# A minibinder along a strand edge of Mlr4654

The binder covered an exposed strand edge of the Mlr4654 protein from Hyphomicrobiales, along with neighbouring strands and loops. This surface offered backbone groups for strand pairing, a patch of valine and tyrosine, and a border of charged side chains.

Target sequence: MPISYSLPAKRRAAAFIVSAMAGLFAGQALADDVTFIMKNSHENAVEVELYSQDRKHVWPGGNEVYYLDDGDSKQIKLSCQQGETICYGAWVSGDKQTYWGTGPNNKDSCEDCCYTCEGGETEEINLVE

Starting minibinder, 64 residues: QGVLIPLSENRWLYIYYDEDAGRIKWARITRLPNGEYVIIYYFYDGGRIYQFDEERTKNLELEL

Predicted starting complex, target first:
Amino acid sequence: MPISYSLPAKRRAAAFIVSAMAGLFAGQALADDVTFIMKNSHENAVEVELYSQDRKHVWPGGNEVYYLDDGDSKQIKLSCQQGETICYGAWVSGDKQTYWGTGPNNKDSCEDCCYTCEGGETEEINLVE
Amino acid sequence: QGVLIPLSENRWLYIYYDEDAGRIKWARITRLPNGEYVIIYYFYDGGRIYQFDEERTKNLELEL
């Protein structure tokens, strides 16, 4: 039972250890962002996920997905690691056979759907036939 | 029309019914240090959560 958890005695020691490891973060990520400008010009709603190519990370993540109704234009701002390569996958809601970018679950290699996390915005990515 | 639930000092959950869509939706609202609010909107369908909109604004009146 998660009582107080007053941390099983060892939890505080683990926190200590994590603090000690912080000094070895050379080459680690600086936080940054990138904004994907996406327009759904397809006639049906579209679902979107974004996939890091440098680590196992998906936006939005969990059991979530971005949703663009037909005709929607949205700005999707991602918190990411500076320099990280991020590619989009988009597909028709209810029909994963019609897709753009990597497709669902990062299934296809795609060089022209990837962007770098460096504080800017993409060009408008127009999801059309 | 909906229920506003404080989650922390700078975060709220707003749950409402969208009559045009015929479904319950919710928003997570975060107030940033600069006073701007980020509002992210969701709905649930078929076992999946859909994030369908995001707003950023300084003009948000949360009910008292």

All structures and binding outcomes here were computed, not measured.

At the start, Ile49 and Gln51 in the binder's fifth strand paired with the backbone of target Asn63, Val65 and Tyr67. Binder Phe43, Tyr50 and Phe52 gathered around target Tyr67. Each variant was made from the template, meaning the best design so far, and its changes were carried forward only if it improved on that design.

## The fifth strand and its neighbours

With G46R+Y50K, the variant was predicted to outperform the template as a binder. Binder Lys50 kept the tyrosine's packing against target Glu47, Val65 and Tyr67 and added a salt bridge to Glu47, as suits a long hydrocarbon chain with a charged tip. In the preceding loop, Arg46 hydrogen-bonded to target Ser93, where glycine had lacked a steady partner. Binder Arg48 also gained hydrogen bonds to target Asn63 and Glu64. Neither change could be credited alone, and both entered the template.

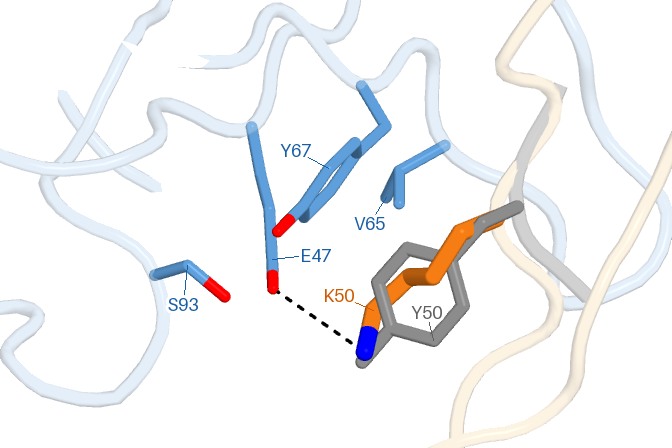
Y50K beside target Glu47, Val65, Tyr67 and Ser93, with the old side chain gray, the new one orange and target residues blue. Each close-up shows one of several predicted models, with close polar atoms joined by dashes; the description keeps to bonds found in a majority of the models.

The binder was altered by R28Y+R48H, and its modelled grip was greatly loosened. In the template, third-strand Arg28 formed a salt bridge with target Glu64, while Arg48 formed one with target Glu49 alongside its hydrogen bonds. The variant could not be placed reliably, perhaps because it lacked those positive charges facing acidic residues.

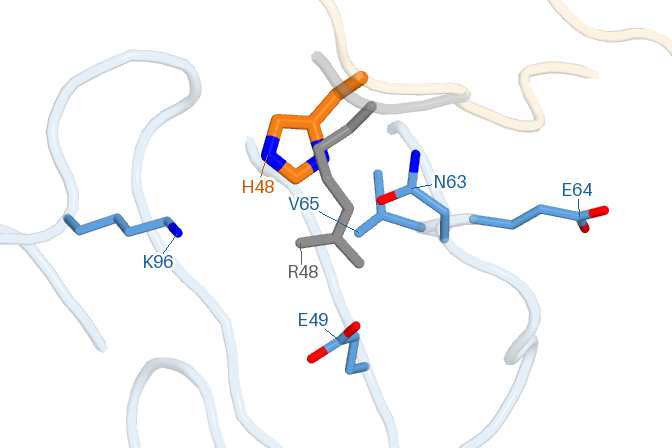
R48H laid onto the template's pose, near target Glu49, Asn63, Glu64, Val65 and Lys96.

For R28Q+F43Y, the predicted strength of binding shrank sharply. Glutamine could not reproduce the salt bridge to target Glu64, and tyrosine added a hydroxyl to the fourth-strand ring that had rested on target Tyr67. No dependable complex emerged to show which mattered.

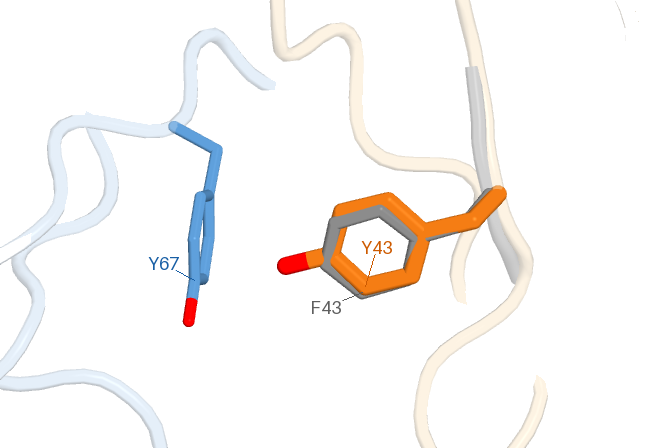
F43Y laid onto the template's pose, beside target Tyr67.

The binder with G47F+R48L was expected to bind far less avidly than the template. Binder Gly47 had made a backbone hydrogen bond to target Asn63, from a loop that may need glycine's flexibility. Leucine, meanwhile, had none of the polar side-chain groups of binder Arg48. The variant's position on the target was uncertain.

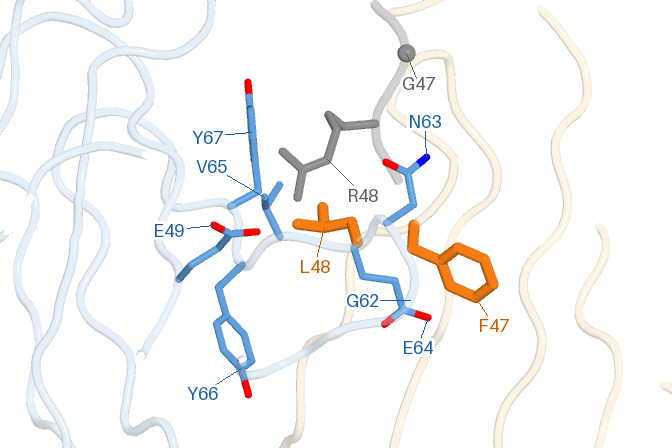
G47F+R48L laid onto the template's pose, with target Glu49 and Gly62 through Tyr67.

Relative to the template, R28Y+R48M made a much poorer predicted binder, with no trustworthy placement. Methionine approaches arginine in length and flexibility but is uncharged. Losing the bridges to target Glu49 and Glu64 was again a plausible cause.

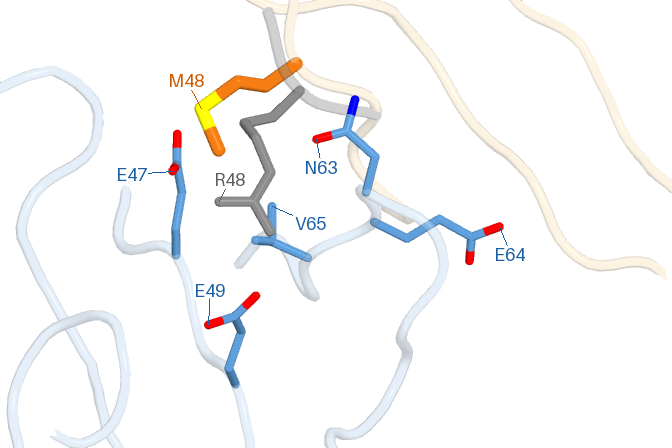
R48M laid onto the template's pose, near target Glu47, Glu49, Asn63, Glu64 and Val65.

The short version for R28K+F52L: likely far worse binding. Lysine preserved the charge facing target Glu64, though with less reach, while leucine removed the aromatic ring that binder Phe52 had laid against target Tyr67. Either could have mattered, and the bound arrangement was unresolved.

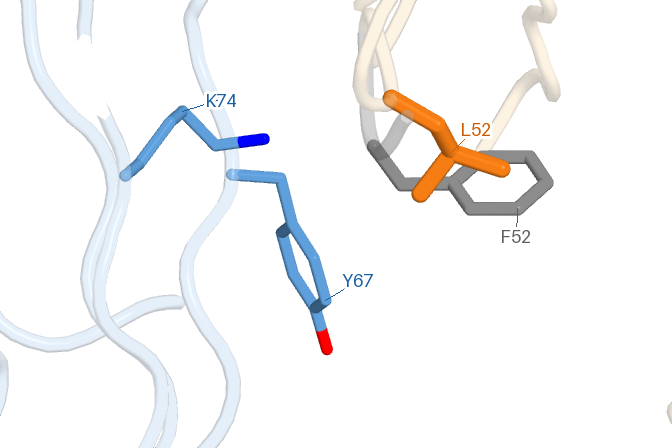
F52L with target Tyr67 and Lys74.

## The strand's centre and sites outside the interface

Once W12Y+Q51I went in, the template was outperformed in predicted binding. Binder Ile51 retained the backbone pairing and the contact with target Tyr66, and extended its packing to target Pro60 and Glu64. The pose shifted, and binder Arg48 settled against target Val65. Second-strand position 12 had no steady contact before or after, so the branched, strand-favoring isoleucine seemed the likelier contributor, though it was not tested alone. Both changes were carried forward.

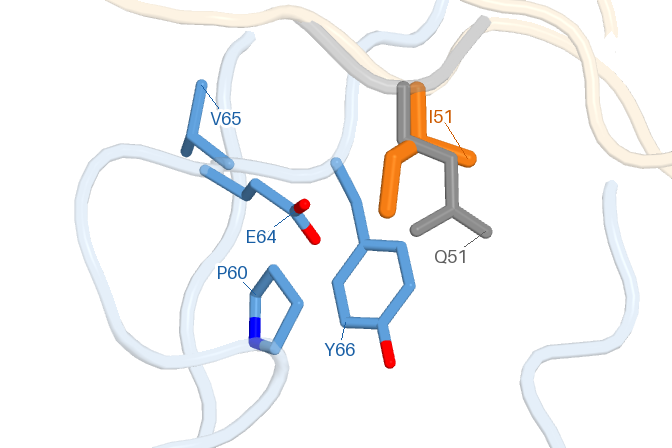
Q51I among target Pro60, Glu64, Val65 and Tyr66.

The changes K50L+I51A left the computed grip much looser, and no convincing complex formed. Leucine gave up the salt bridge to target Glu47, and alanine was probably too small to fill the space beside target Pro60 and Tyr66.

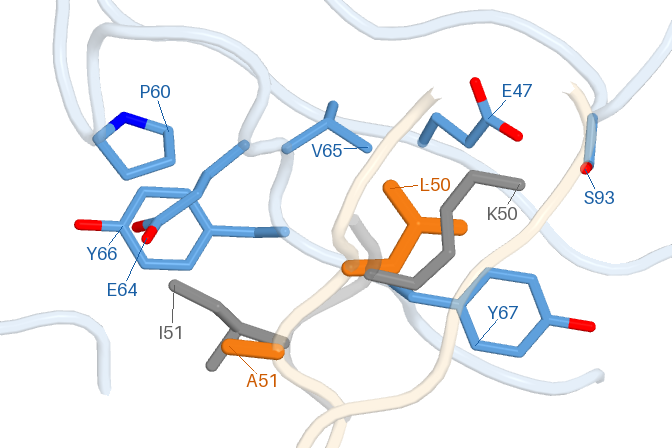
K50L+I51A laid onto the template's pose, with target residues including Glu47, Pro60, Tyr66 and Tyr67.

For N59E+E63P, the predicted strength of binding grew. Neither of these binder loop positions touched the target steadily before or after, so the contacts did not explain the gain. Proline may have stiffened the binder's tail. This variant became the template.

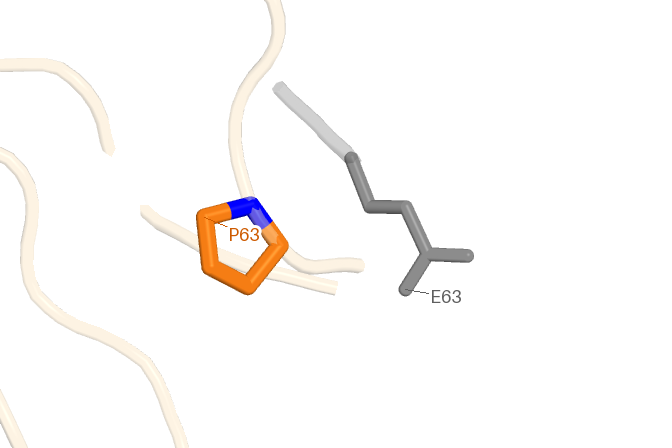
E63P, with the old binder laid onto the new pose and no target residue close enough to draw.

## Along the paired strand and its ends

The binder with R28N+D53E was expected to bind about as avidly as the template, which was retained. In a shifted pose, fifth-strand Glu53 formed a salt bridge with target Lys74, which the shorter aspartate had only grazed. Binder Arg28 had by now only a faint contact with target Glu64, and asparagine made no steady one. The effects may have cancelled, or both been small.

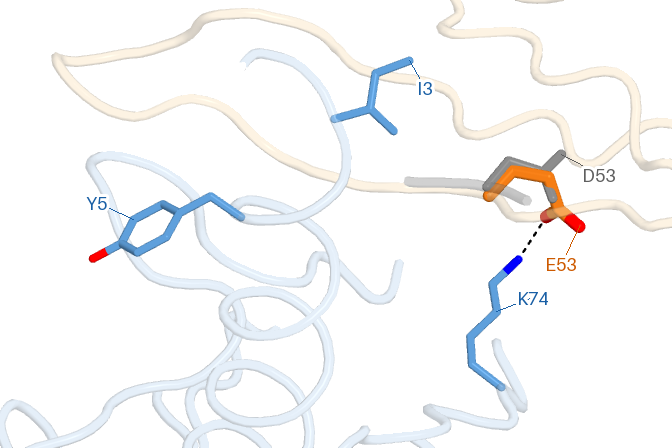
D53E near target Ile3, Tyr5 and Lys74.

Compared with the template, R11Q+I49H gave a poorer predicted binder. Binder His49 kept the backbone pairing and the packing against target Glu64, but the pose moved and binder Arg48 lost its hydrogen bonds to target Asn63. Second-strand position 11 remained without a steady contact. Histidine may thus have unsettled its neighbour.

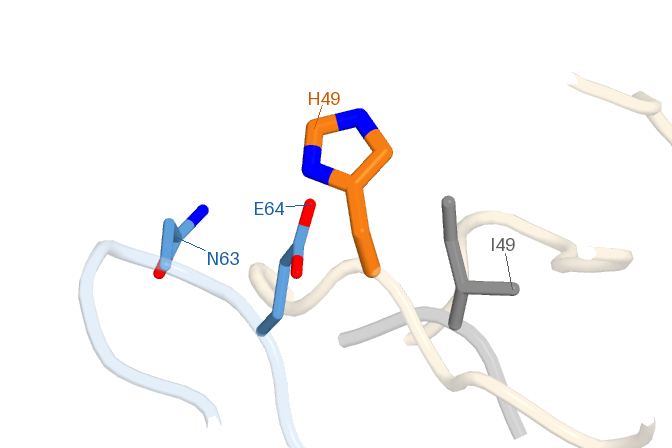
I49H beside target Asn63 and Glu64.

In short, for I49K+E54T: likely much worse binding. Lysine might have seemed a match for target Glu64, but the variant had no reliable pose. Binder Glu54 had held no steady contact, so losing isoleucine's strand preference and packing was one possible explanation.

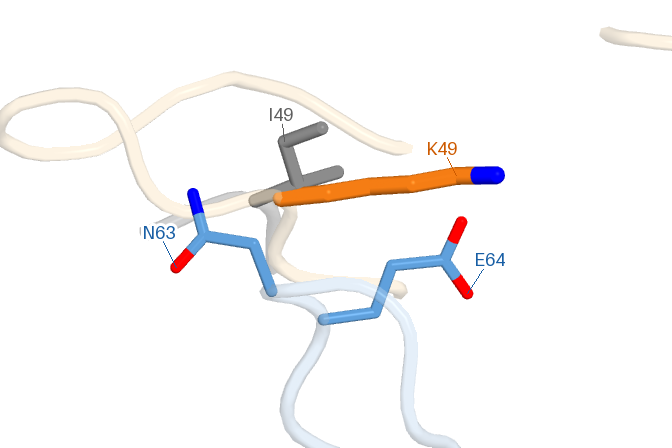
I49K laid onto the template's pose, beside target Asn63 and Glu64.

Against R48H+F52R, the template remained by far the better predicted binder. Histidine, shorter than arginine and mostly neutral, was ill suited to bridging target Glu49 and Asn63, and the binder also lost a ring that lay on target Tyr67. The variant's own contacts could not be established.

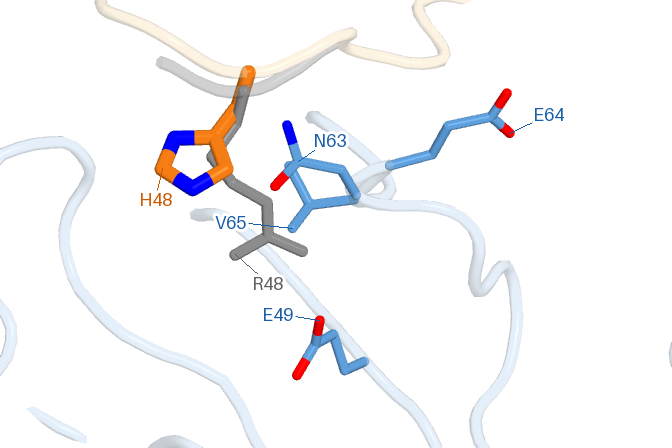
R48H with target Glu49, Asn63, Glu64 and Val65.

The binder was altered by R46K+D53P, which loosened its modelled grip severely. Binder Pro53 found new packing against target Leu68, Lys74 and Ile76 in a shifted pose. However, binder Lys46 lost the hydrogen bond to target Ser93, and binder Arg48 lost its hydrogen bonds to target Asn63 and its contact with Val65. The gain at one end of the strand apparently could not repay losses at the other, and proline may also have distorted the strand.

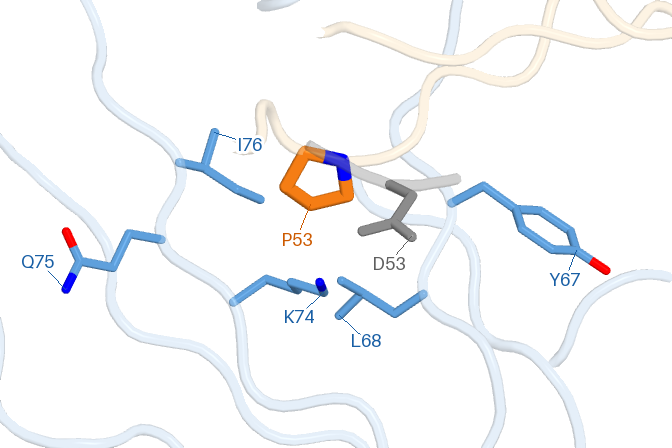
D53P, with the old binder laid onto the new pose, near target Tyr67, Leu68, Lys74, Gln75 and Ile76.

For I51Y+E54Q, computed binding strength fell steeply, leaving no credible placement. Tyrosine was possibly too bulky for isoleucine's place against target Pro60, Glu64 and Tyr66. Binder position 54 had no steady contact to lose, but an indirect effect could not be excluded.

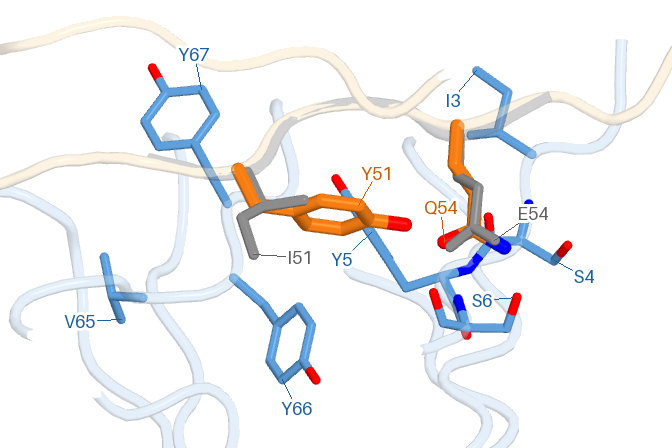
I51Y+E54Q laid onto the template's pose, with target Ile3 through Ser6 and Val65 through Tyr67.

The binder with I51L+D53F was expected to bind less avidly than the template. Binder Leu51 touched the same residues as isoleucine, and Phe53 merely brushed target Lys74. Yet the binder moved, losing the hydrogen bonds from its Arg46 to target Ser93 and from its Arg48 to the target backbone. Different branching at position 51 or added bulk at 53 could have displaced it.

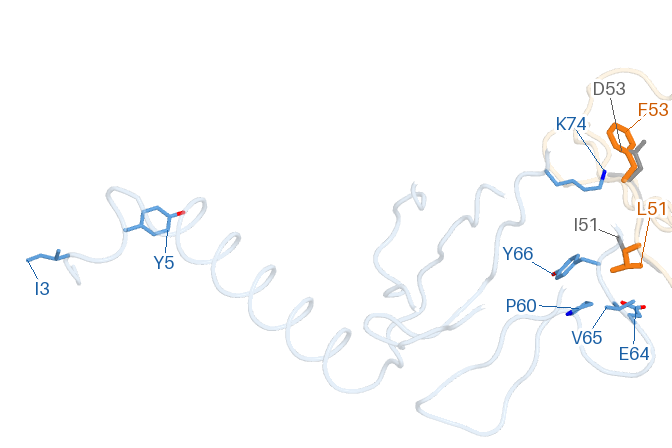
I51L+D53F with target residues including Pro60, Glu64, Tyr66 and Lys74.

Relative to the template, R11W+F52R made a poorer binder in the prediction. In a shifted pose, binder Arg52 still lay against target Tyr67, and gained salt bridges to target Asp69 and Asp72 and a backbone hydrogen bond to Lys74. It also brought positive charge close to that lysine, which, with the lost aromatic ring, may have outweighed the gains. Binder Trp11 made no steady contact.

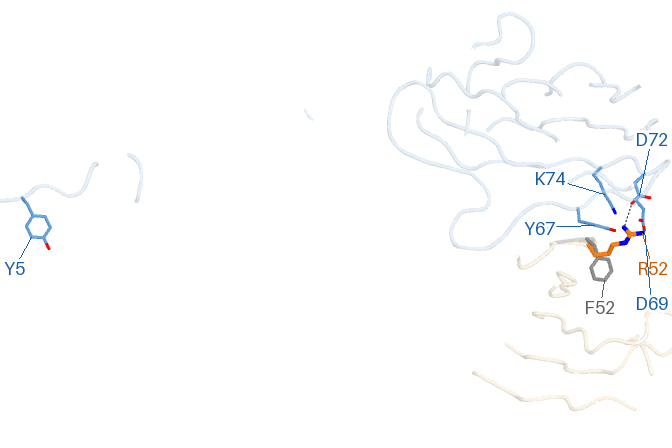
F52R among target Tyr5, Tyr67, Asp69, Asp72 and Lys74.

## The whole interface

The best design carried W12Y+G46R+Y50K+Q51I+N59E+E63P. It was predicted to bind far better than the start, with a confidently modelled interface.

Final sequence: QGVLIPLSENRYLYIYYDEDAGRIKWARITRLPNGEYVIIYYFYDRGRIKIFDEERTKELELPL

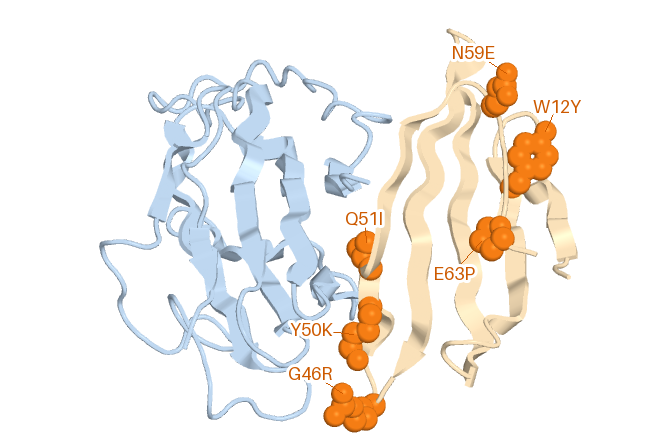
The final complex, with the target pale blue, the binder pale orange and side chains that differ from the start as orange spheres.

The predictions favored a binder strand paired with target Asn63, Val65 and Tyr67, with isoleucine at binder positions 49 and 51. Around it they favored long, positive side chains: Lys50 for target Glu47, Arg48 for target Glu49 and Asn63, and Arg46 for target Ser93. The best design also kept Gly47 in its loop and Phe43 and Phe52 against target Tyr67.

Because changes came in pairs, what to avoid remained an inference. The predictions disfavored variants that replaced binder Arg48 or Phe52, put polar residues at 49, exchanged Ile51 for a smaller, larger or differently branched side chain, or put proline or phenylalanine at 53. Variants replacing binder Arg28 fared badly while it formed a salt bridge, though one was tolerated after that contact faded. Overall, the predictions favored preserving the hydrogen bonds around target Asn63 over adding contacts near target Lys74.